Client: The target is a DUF2789 domain-containing protein from Pseudomonadota: MELPNKDIGMLFEQLGLPADPASIDEFISRHRPLPNHMKVSEAPFWNEAQGSFLKEQLMDDAEWAPVVDELNARLHEQELDDPQP

The starting minibinder is: SSIYSEIYKLKIVARQMRREIKKLKKETGDEEEVLRLKEKYLEEILKMLREAFDEYLERHNLSEKKLEQVYEIKENAEEDLKDIIMR

Folding the sequences together gives this model.
């Protein structure tokens, strides 16, 4: 059984970014939340190669698409359920 | 779990549906049958999205401002899921 198991650390390595868990958490914390309508590949902090790679993975349902979807979710995380008095 | 986590799970399902659509197209070449599967899967995935959002809203007591944001997020997710299925 082939294992198409890419994880977010491997994605960060592919993007040329520090890929240790603390660096990934810092990256996500620094950049979230993306605007609700913004696709992860469109974010302004990617260089051209990074953005094109992410877009192609999603468009082609390529091997990284699930991990890119995970990154998208983490970059959009925001507190929507804060209690209101 | 967050609403974005739920959307992520649905995108995984939508990509699996797209792979089945592509397989049908390759195996049959019947564009009418492919379109019917696309329409069926789109209806199914959007139903799953509605159910996930309804459940999220039932679990949370959101202000009207937060509700507007949740509906905006839902609309964007619908666009994304439709794009995955129909492309």
């Amino acid at each position: 059984m082939e294992l198409p198991n890419k994880d977010i650390g491997m994605l960060f390595e592919q993007l040329g970014l520090p890929a240790d868990p603390a660096s990934i958490d810092e990256f996500i914390s620094r950049h979230r939340p993306l605007p609700n309508h913004m696709k992860v590949s469109e974010a302004p902090f990617w260089n051209e190669a990074q953005g094109s790679f992410l877009k192609e993975q999603l468009m082609d349902d390529a091997e990284w698409a699930p991990v890119v979807d995970e990154l998208n979710a983490r970059l959009h995380e925001q507190e929507l359920d804060d209690p209101q008095p | 779990s967050s609403i974005y986590s739920e959307i992520y799970k649905l995108k995984i399902v939508a990509r699996q549906m797209r792979r089945e659509i592509k397989k049908l197209k390759k195996e049959t070449g019947d564009e009418e049958e492919v379109l019917r599967l696309k329409e069926k899967y789109l209806e199914e995935i959007l139903k799953m999205l509605r159910e996930a959002f309804d459940e999220y809203l039932e679990r949370h007591n959101l202000s009207e401002k937060k509700l507007e944001q949740v509906y905006e997020i839902k609309e964007n997710a619908e666009e994304d899921l439709k794009d995955i299925i129909m492309r």

Consultant: All structures and binding effects here are computed, not measured, and may be mistaken.

Client: In the binder's first helix, Tyr4 hydrogen-bonds to target Asn36 and rests against Ala73, His76 and Glu77. Is Tyr4→Arg predicted to make this binder stickier?

Consultant: No, less sticky. The mutant cannot be placed reliably on the target, so its contacts offer no explanation. The starting design remains the running best.

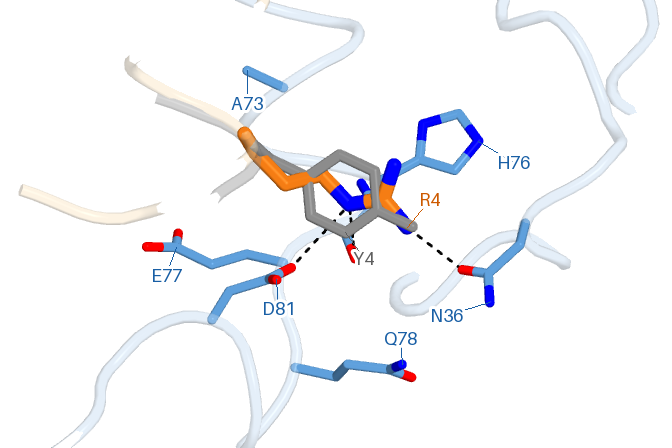
Tyr4→Arg, with the old side chain gray, the new one orange, and target residues including Asn36, Ala73, His76 and Glu77 blue. These views use one predicted model apiece and draw its polar contacts as dashes; only those that persist from model to model count as bonds in the text.

Client: Asn76, in the binder's third helix, hydrogen-bonds to the backbone of target Asn36. Would Asn76→Tyr be expected to bind better or worse than the running best?

Consultant: Far better, and it is carried forward. The tyrosine lies against target Asn36 and His37. Its broad ring probably buries enough surface to outweigh losing both the hydrogen bond and binder Leu62's contact with target Asp81.

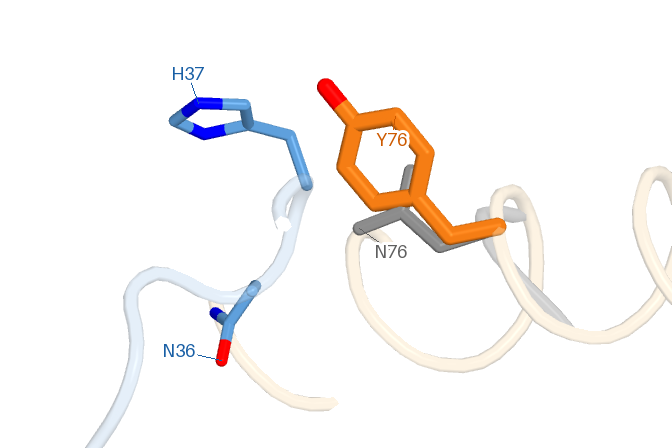
Asn76→Tyr beside target Asn36 and His37.

Client: Ser2, in the binder's first helix, hydrogen-bonds to target Glu77. True or false: Ser2→Thr weakens predicted binding.

Consultant: False; it hardly shifts, so serine stays. Threonine keeps the bond and also leans on Glu77, but its extra methyl group apparently adds little.

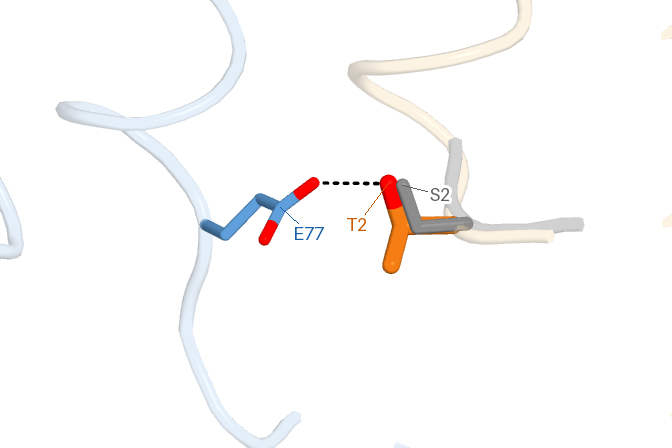
Ser2→Thr beside target Glu77.

Client: Back to binder Tyr4, which meets target Asn36, Ala73, His76 and Glu77. Does Tyr4→Ala make the modelled binder stickier?

Consultant: No, less sticky. Alanine retains target Ala73 and Glu77 but loses Asn36 and His76. Binder Tyr8 picks up target Ala73, while binder Ser2 loses its hydrogen bond. A methyl group is probably too short to cover this patch.

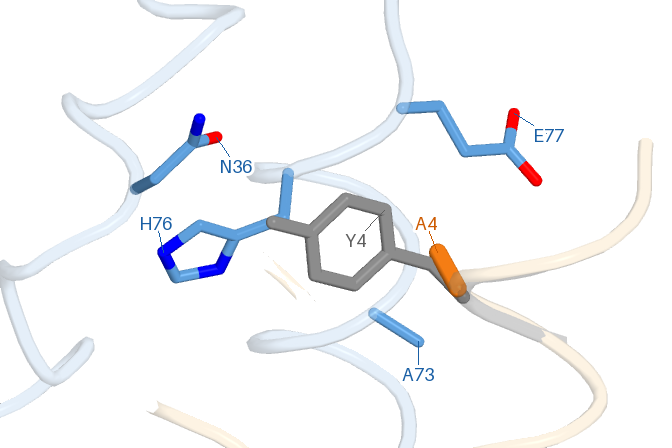
Tyr4→Ala with target Asn36, Ala73, His76 and Glu77.

Client: At that same patch, would Tyr4→Ile be predicted to bind better or worse than the running best?

Consultant: Far worse. Isoleucine contacts target Ala73 and His76 but gives up Asn36 and Glu77, although binder Tyr8 again gains target Ala73. A purely hydrophobic side chain, branched near the backbone, may fit this largely polar surface poorly.

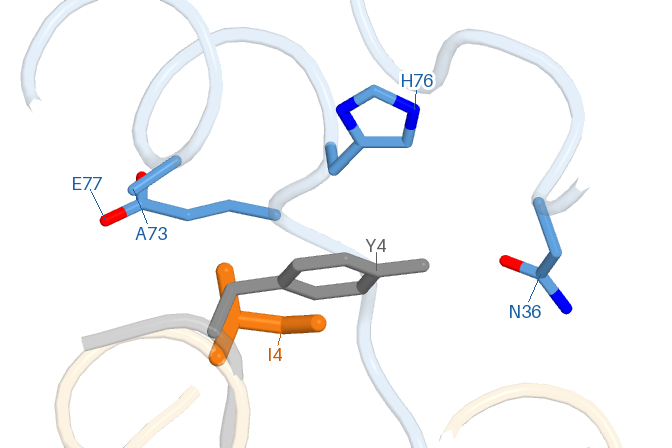
Tyr4→Ile with target Asn36, Ala73, His76 and Glu77.

Client: Gln16, in the binder's first helix, has no lasting contact with the target. True or false: Gln16→His weakens computed binding.

Consultant: False; it is about the same, and glutamine stays. Histidine finds no steady partner either, which likely explains the indifference. Elsewhere, binder Tyr56 comes against target Leu80 without evident benefit.

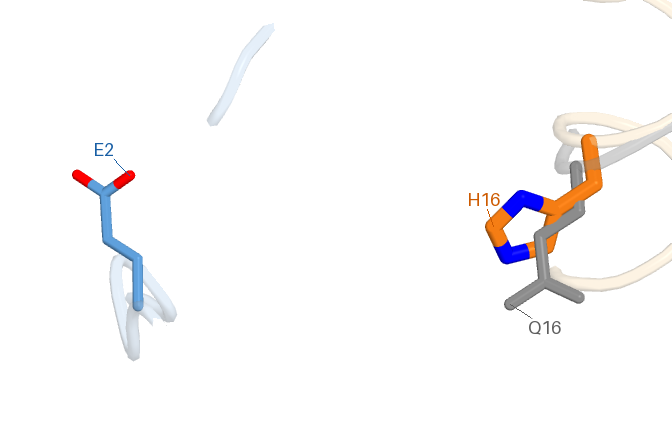
Gln16→His with target Glu2.

Client: Ile73, in the binder's third helix, sits against target Asn36. Is Ile73→Met expected to make the binder stickier?

Consultant: No, less sticky. Methionine meets target Leu80 instead. Binder Tyr4 loses target Asn36 and Ala73 while gaining a hydrogen bond to the His76 backbone, and binder Ser2 releases target Glu77. The longer, flexible side chain seems to unsettle the surrounding interface.

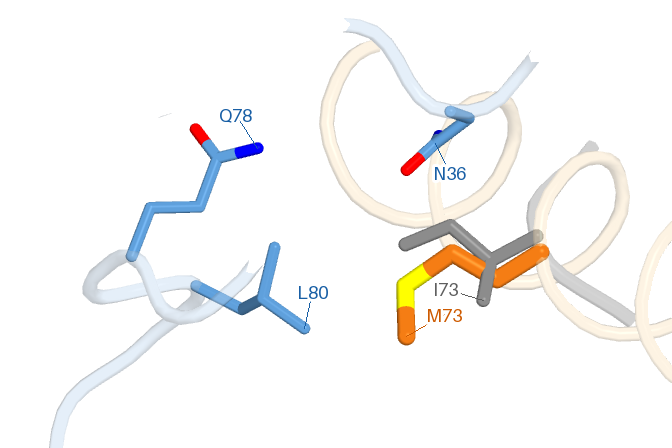
Ile73→Met with target Asn36, Gln78 and Leu80.

Client: Next door, binder Glu72 touches and hydrogen-bonds to target Asn36. Would Glu72→Gln be predicted to bind better or worse than the running best?

Consultant: Neither; about the same, so glutamate stays. Glutamine only grazes Asn36, suggesting that this particular hydrogen bond contributes little.

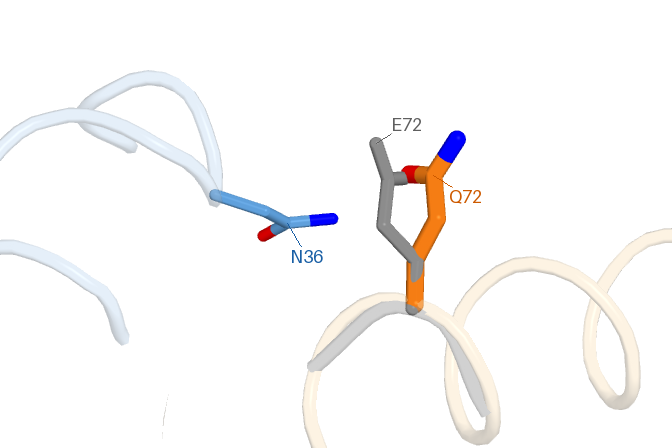
Glu72→Gln beside target Asn36.

Client: Arg18, in the binder's first helix, lies against target Asp61 and forms a salt bridge with it. True or false: Arg18→Tyr weakens modelled binding.

Consultant: True, it becomes weaker. Tyrosine scarcely reaches Asp61. Binder Arg15 settles against that aspartate, but binder Lys22 loses its salt bridge there, and binder Arg87 loses target Leu58 and Met59. A neutral ring is probably a poor replacement for positive charge at this acidic loop.

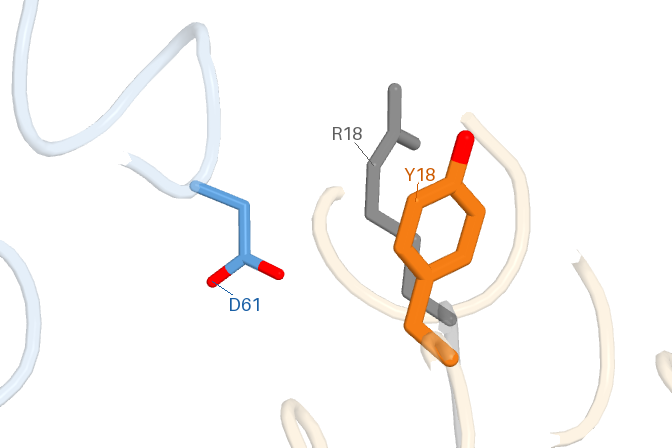
Arg18→Tyr beside target Asp61.

Client: Returning to binder Ile73, against target Asn36, is Ile73→Glu predicted to make the binder stickier?

Consultant: No, far less sticky. No dependable bound arrangement emerges, so any reason is tentative. Taken with methionine, the result suggests a need for isoleucine's compact hydrophobic shape, and negative charge may cost extra near such an acidic target.

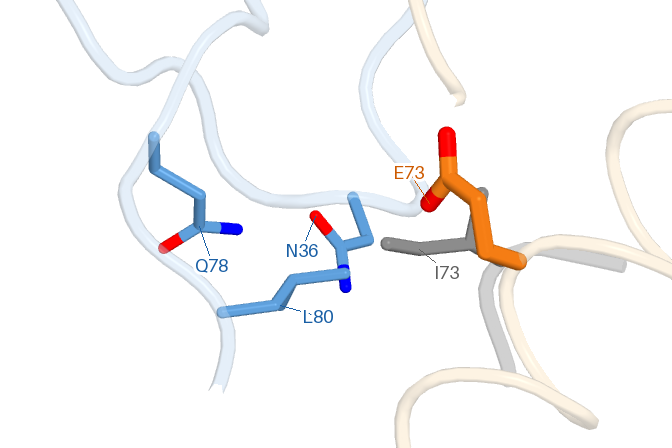
Ile73→Glu with target Asn36, Gln78 and Leu80.

Client: Arg15, in the binder's first helix, forms salt bridges with target Asp61 and Asp69, touches Leu58 and Ala65, and hydrogen-bonds to the Leu58 backbone. Would Arg15→Trp be expected to bind better or worse than the running best?

Consultant: Far worse. Tryptophan rests against target Asp61 and Ala65 and hydrogen-bonds to Asp69, but both salt bridges and the Leu58 contacts disappear. Binder Lys11 gains a bridge to target Asp69, while binder Glu72 loses its bond to target Asn36. Bulk apparently cannot replace a charge that pairs with both aspartates.

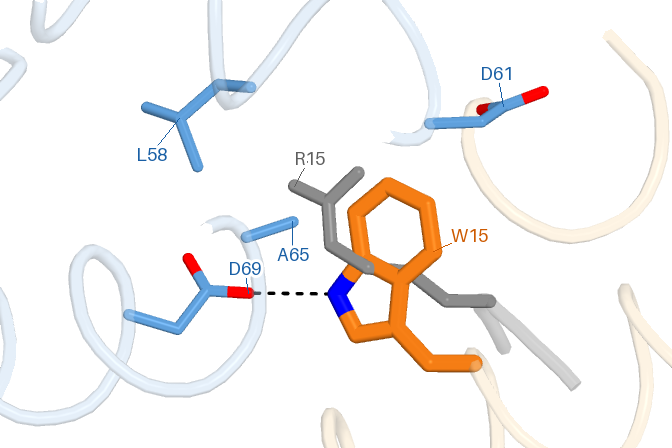
Arg15→Trp among target Leu58, Asp61, Ala65 and Asp69.

Client: Take that same binder arginine between the target aspartates. True or false: Arg15→Ser weakens predicted binding.

Consultant: True, it becomes much weaker. How this mutant sits on the target is uncertain. With both a large and a small neutral replacement faring badly, arginine's charge and reach probably matter together.

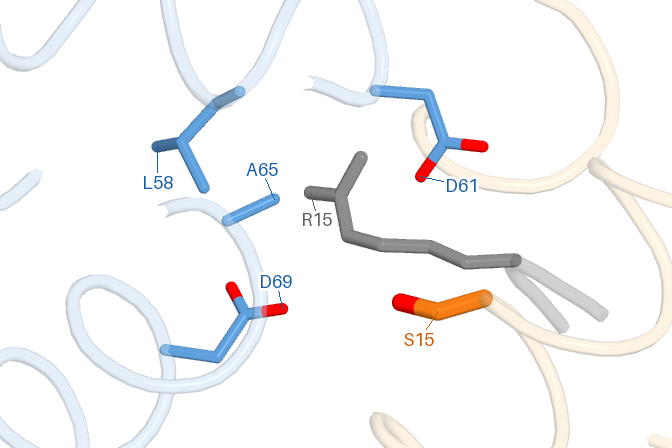
Arg15→Ser among target Leu58, Asp61, Ala65 and Asp69.

Client: Binder Tyr4 still bonds to target Asn36 and touches Ala73, His76 and Glu77. Does Tyr4→Gln make the modelled binder stickier?

Consultant: Yes, stickier, and it joins Asn76→Tyr in the running best. Glutamine keeps target Ala73, His76 and Glu77, a span neither alanine nor isoleucine manages. A slender, neutral, polar side chain may suit this surface. Still, the contacts don't explain the gain over tyrosine: the Asn36 bond goes, and binder Arg15 no longer nestles against target Leu58.

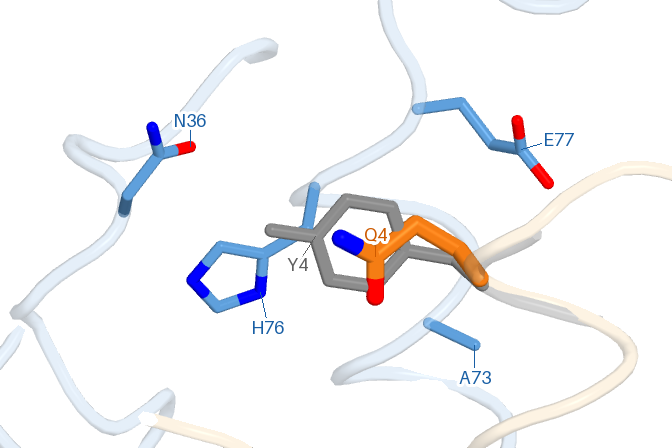
Tyr4→Gln with target Asn36, Ala73, His76 and Glu77.

Client: Tyr56, in the binder's second helix, leans on target Leu80. Would Tyr56→Arg be predicted to bind better or worse than the running best?

Consultant: Neither; about the same, so tyrosine stays. Arginine merely brushes Leu80, which suggests that close packing here is dispensable.

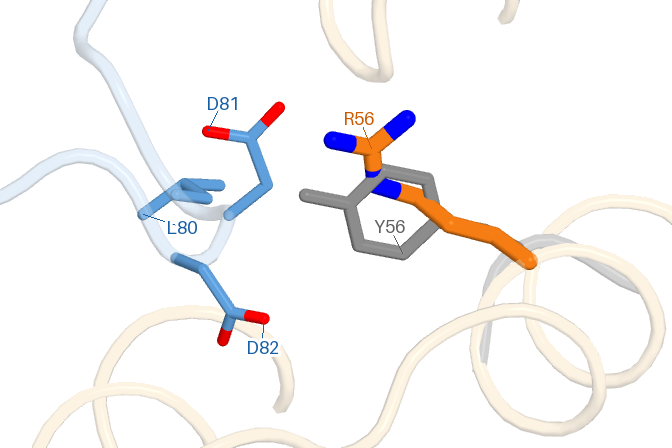
Tyr56→Arg with target Leu80, Asp81 and Asp82.

Client: Asp80, in the binder's third helix, forms a salt bridge with target Lys39. True or false: Asp80→Gly weakens computed binding.

Consultant: False; it barely moves, and aspartate stays. Glycine makes no persistent contact with the target. The bridge may be worth little, as often happens when water competes for exposed charges.

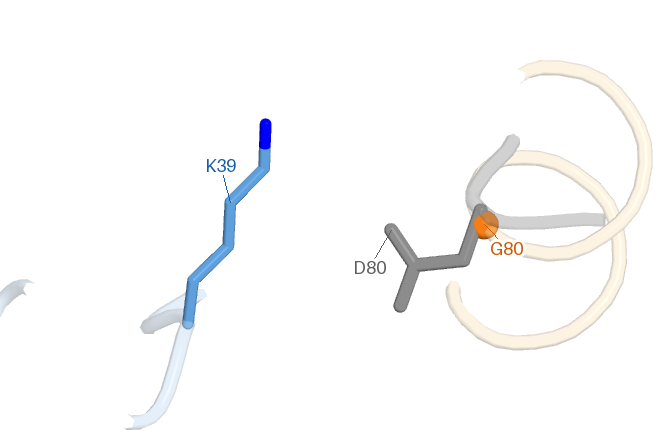
Asp80→Gly beside target Lys39.

Client: Gln69, also in the binder's third helix, hydrogen-bonds to target Asn36. Is Gln69→Asn expected to make the binder stickier?

Consultant: Yes, stickier, and it is carried forward. Asparagine keeps that bond and adds another to target Gln78. The shorter side chain probably holds its amide where it can link both target loops.

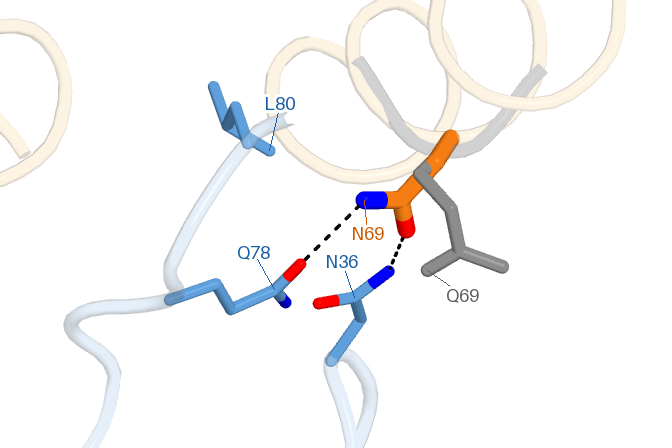
Gln69→Asn with target Asn36, Gln78 and Leu80.

Client: Which design comes out best overall?

Consultant: The one combining Tyr4→Gln, Gln69→Asn and Asn76→Tyr. It is predicted to bind far better than the starting design, and its interface is modelled with confidence.

Its sequence is: SSIQSEIYKLKIVARQMRREIKKLKKETGDEEEVLRLKEKYLEEILKMLREAFDEYLERHNLSEKKLENVYEIKEYAEEDLKDIIMR

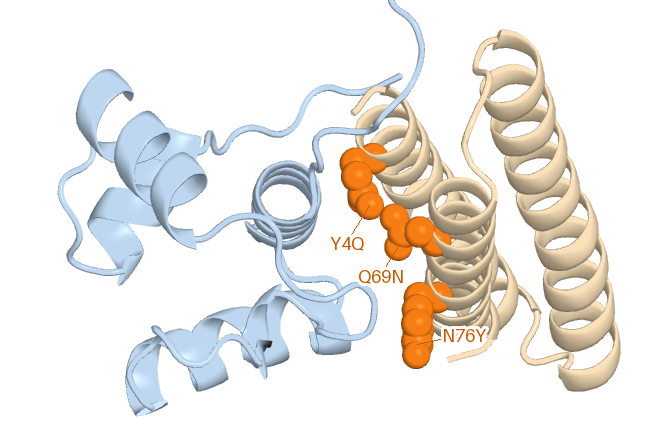
The whole final complex, with the target pale blue, the binder pale orange, and side chains that differ from the start as orange spheres.

Client: What does this target want from a binder?

Consultant: Along the binder's first helix, the predictions favor positive charge facing the target's aspartates. Binder Arg15 matters especially, spanning target Asp61 and Asp69, with binder Arg18 in support. At binder position 4, they favor glutamine lying across target Ala73, His76 and Glu77, with tyrosine next best.

The binder's third helix gathers around target Asn36. There the predictions favor a tyrosine ring at position 76 that also covers target His37, a compact hydrophobic isoleucine at 73, and a short amide at 69 that also bonds to target Gln78. Binder positions 2, 16, 56, 72 and 80 each tolerate the one substitution tried, so even a modelled hydrogen bond or salt bridge need not be important.

The predictions argue against neutral replacements for binder Arg15 or Arg18, against methionine or glutamate at position 73, and against arginine, alanine and especially isoleucine at position 4.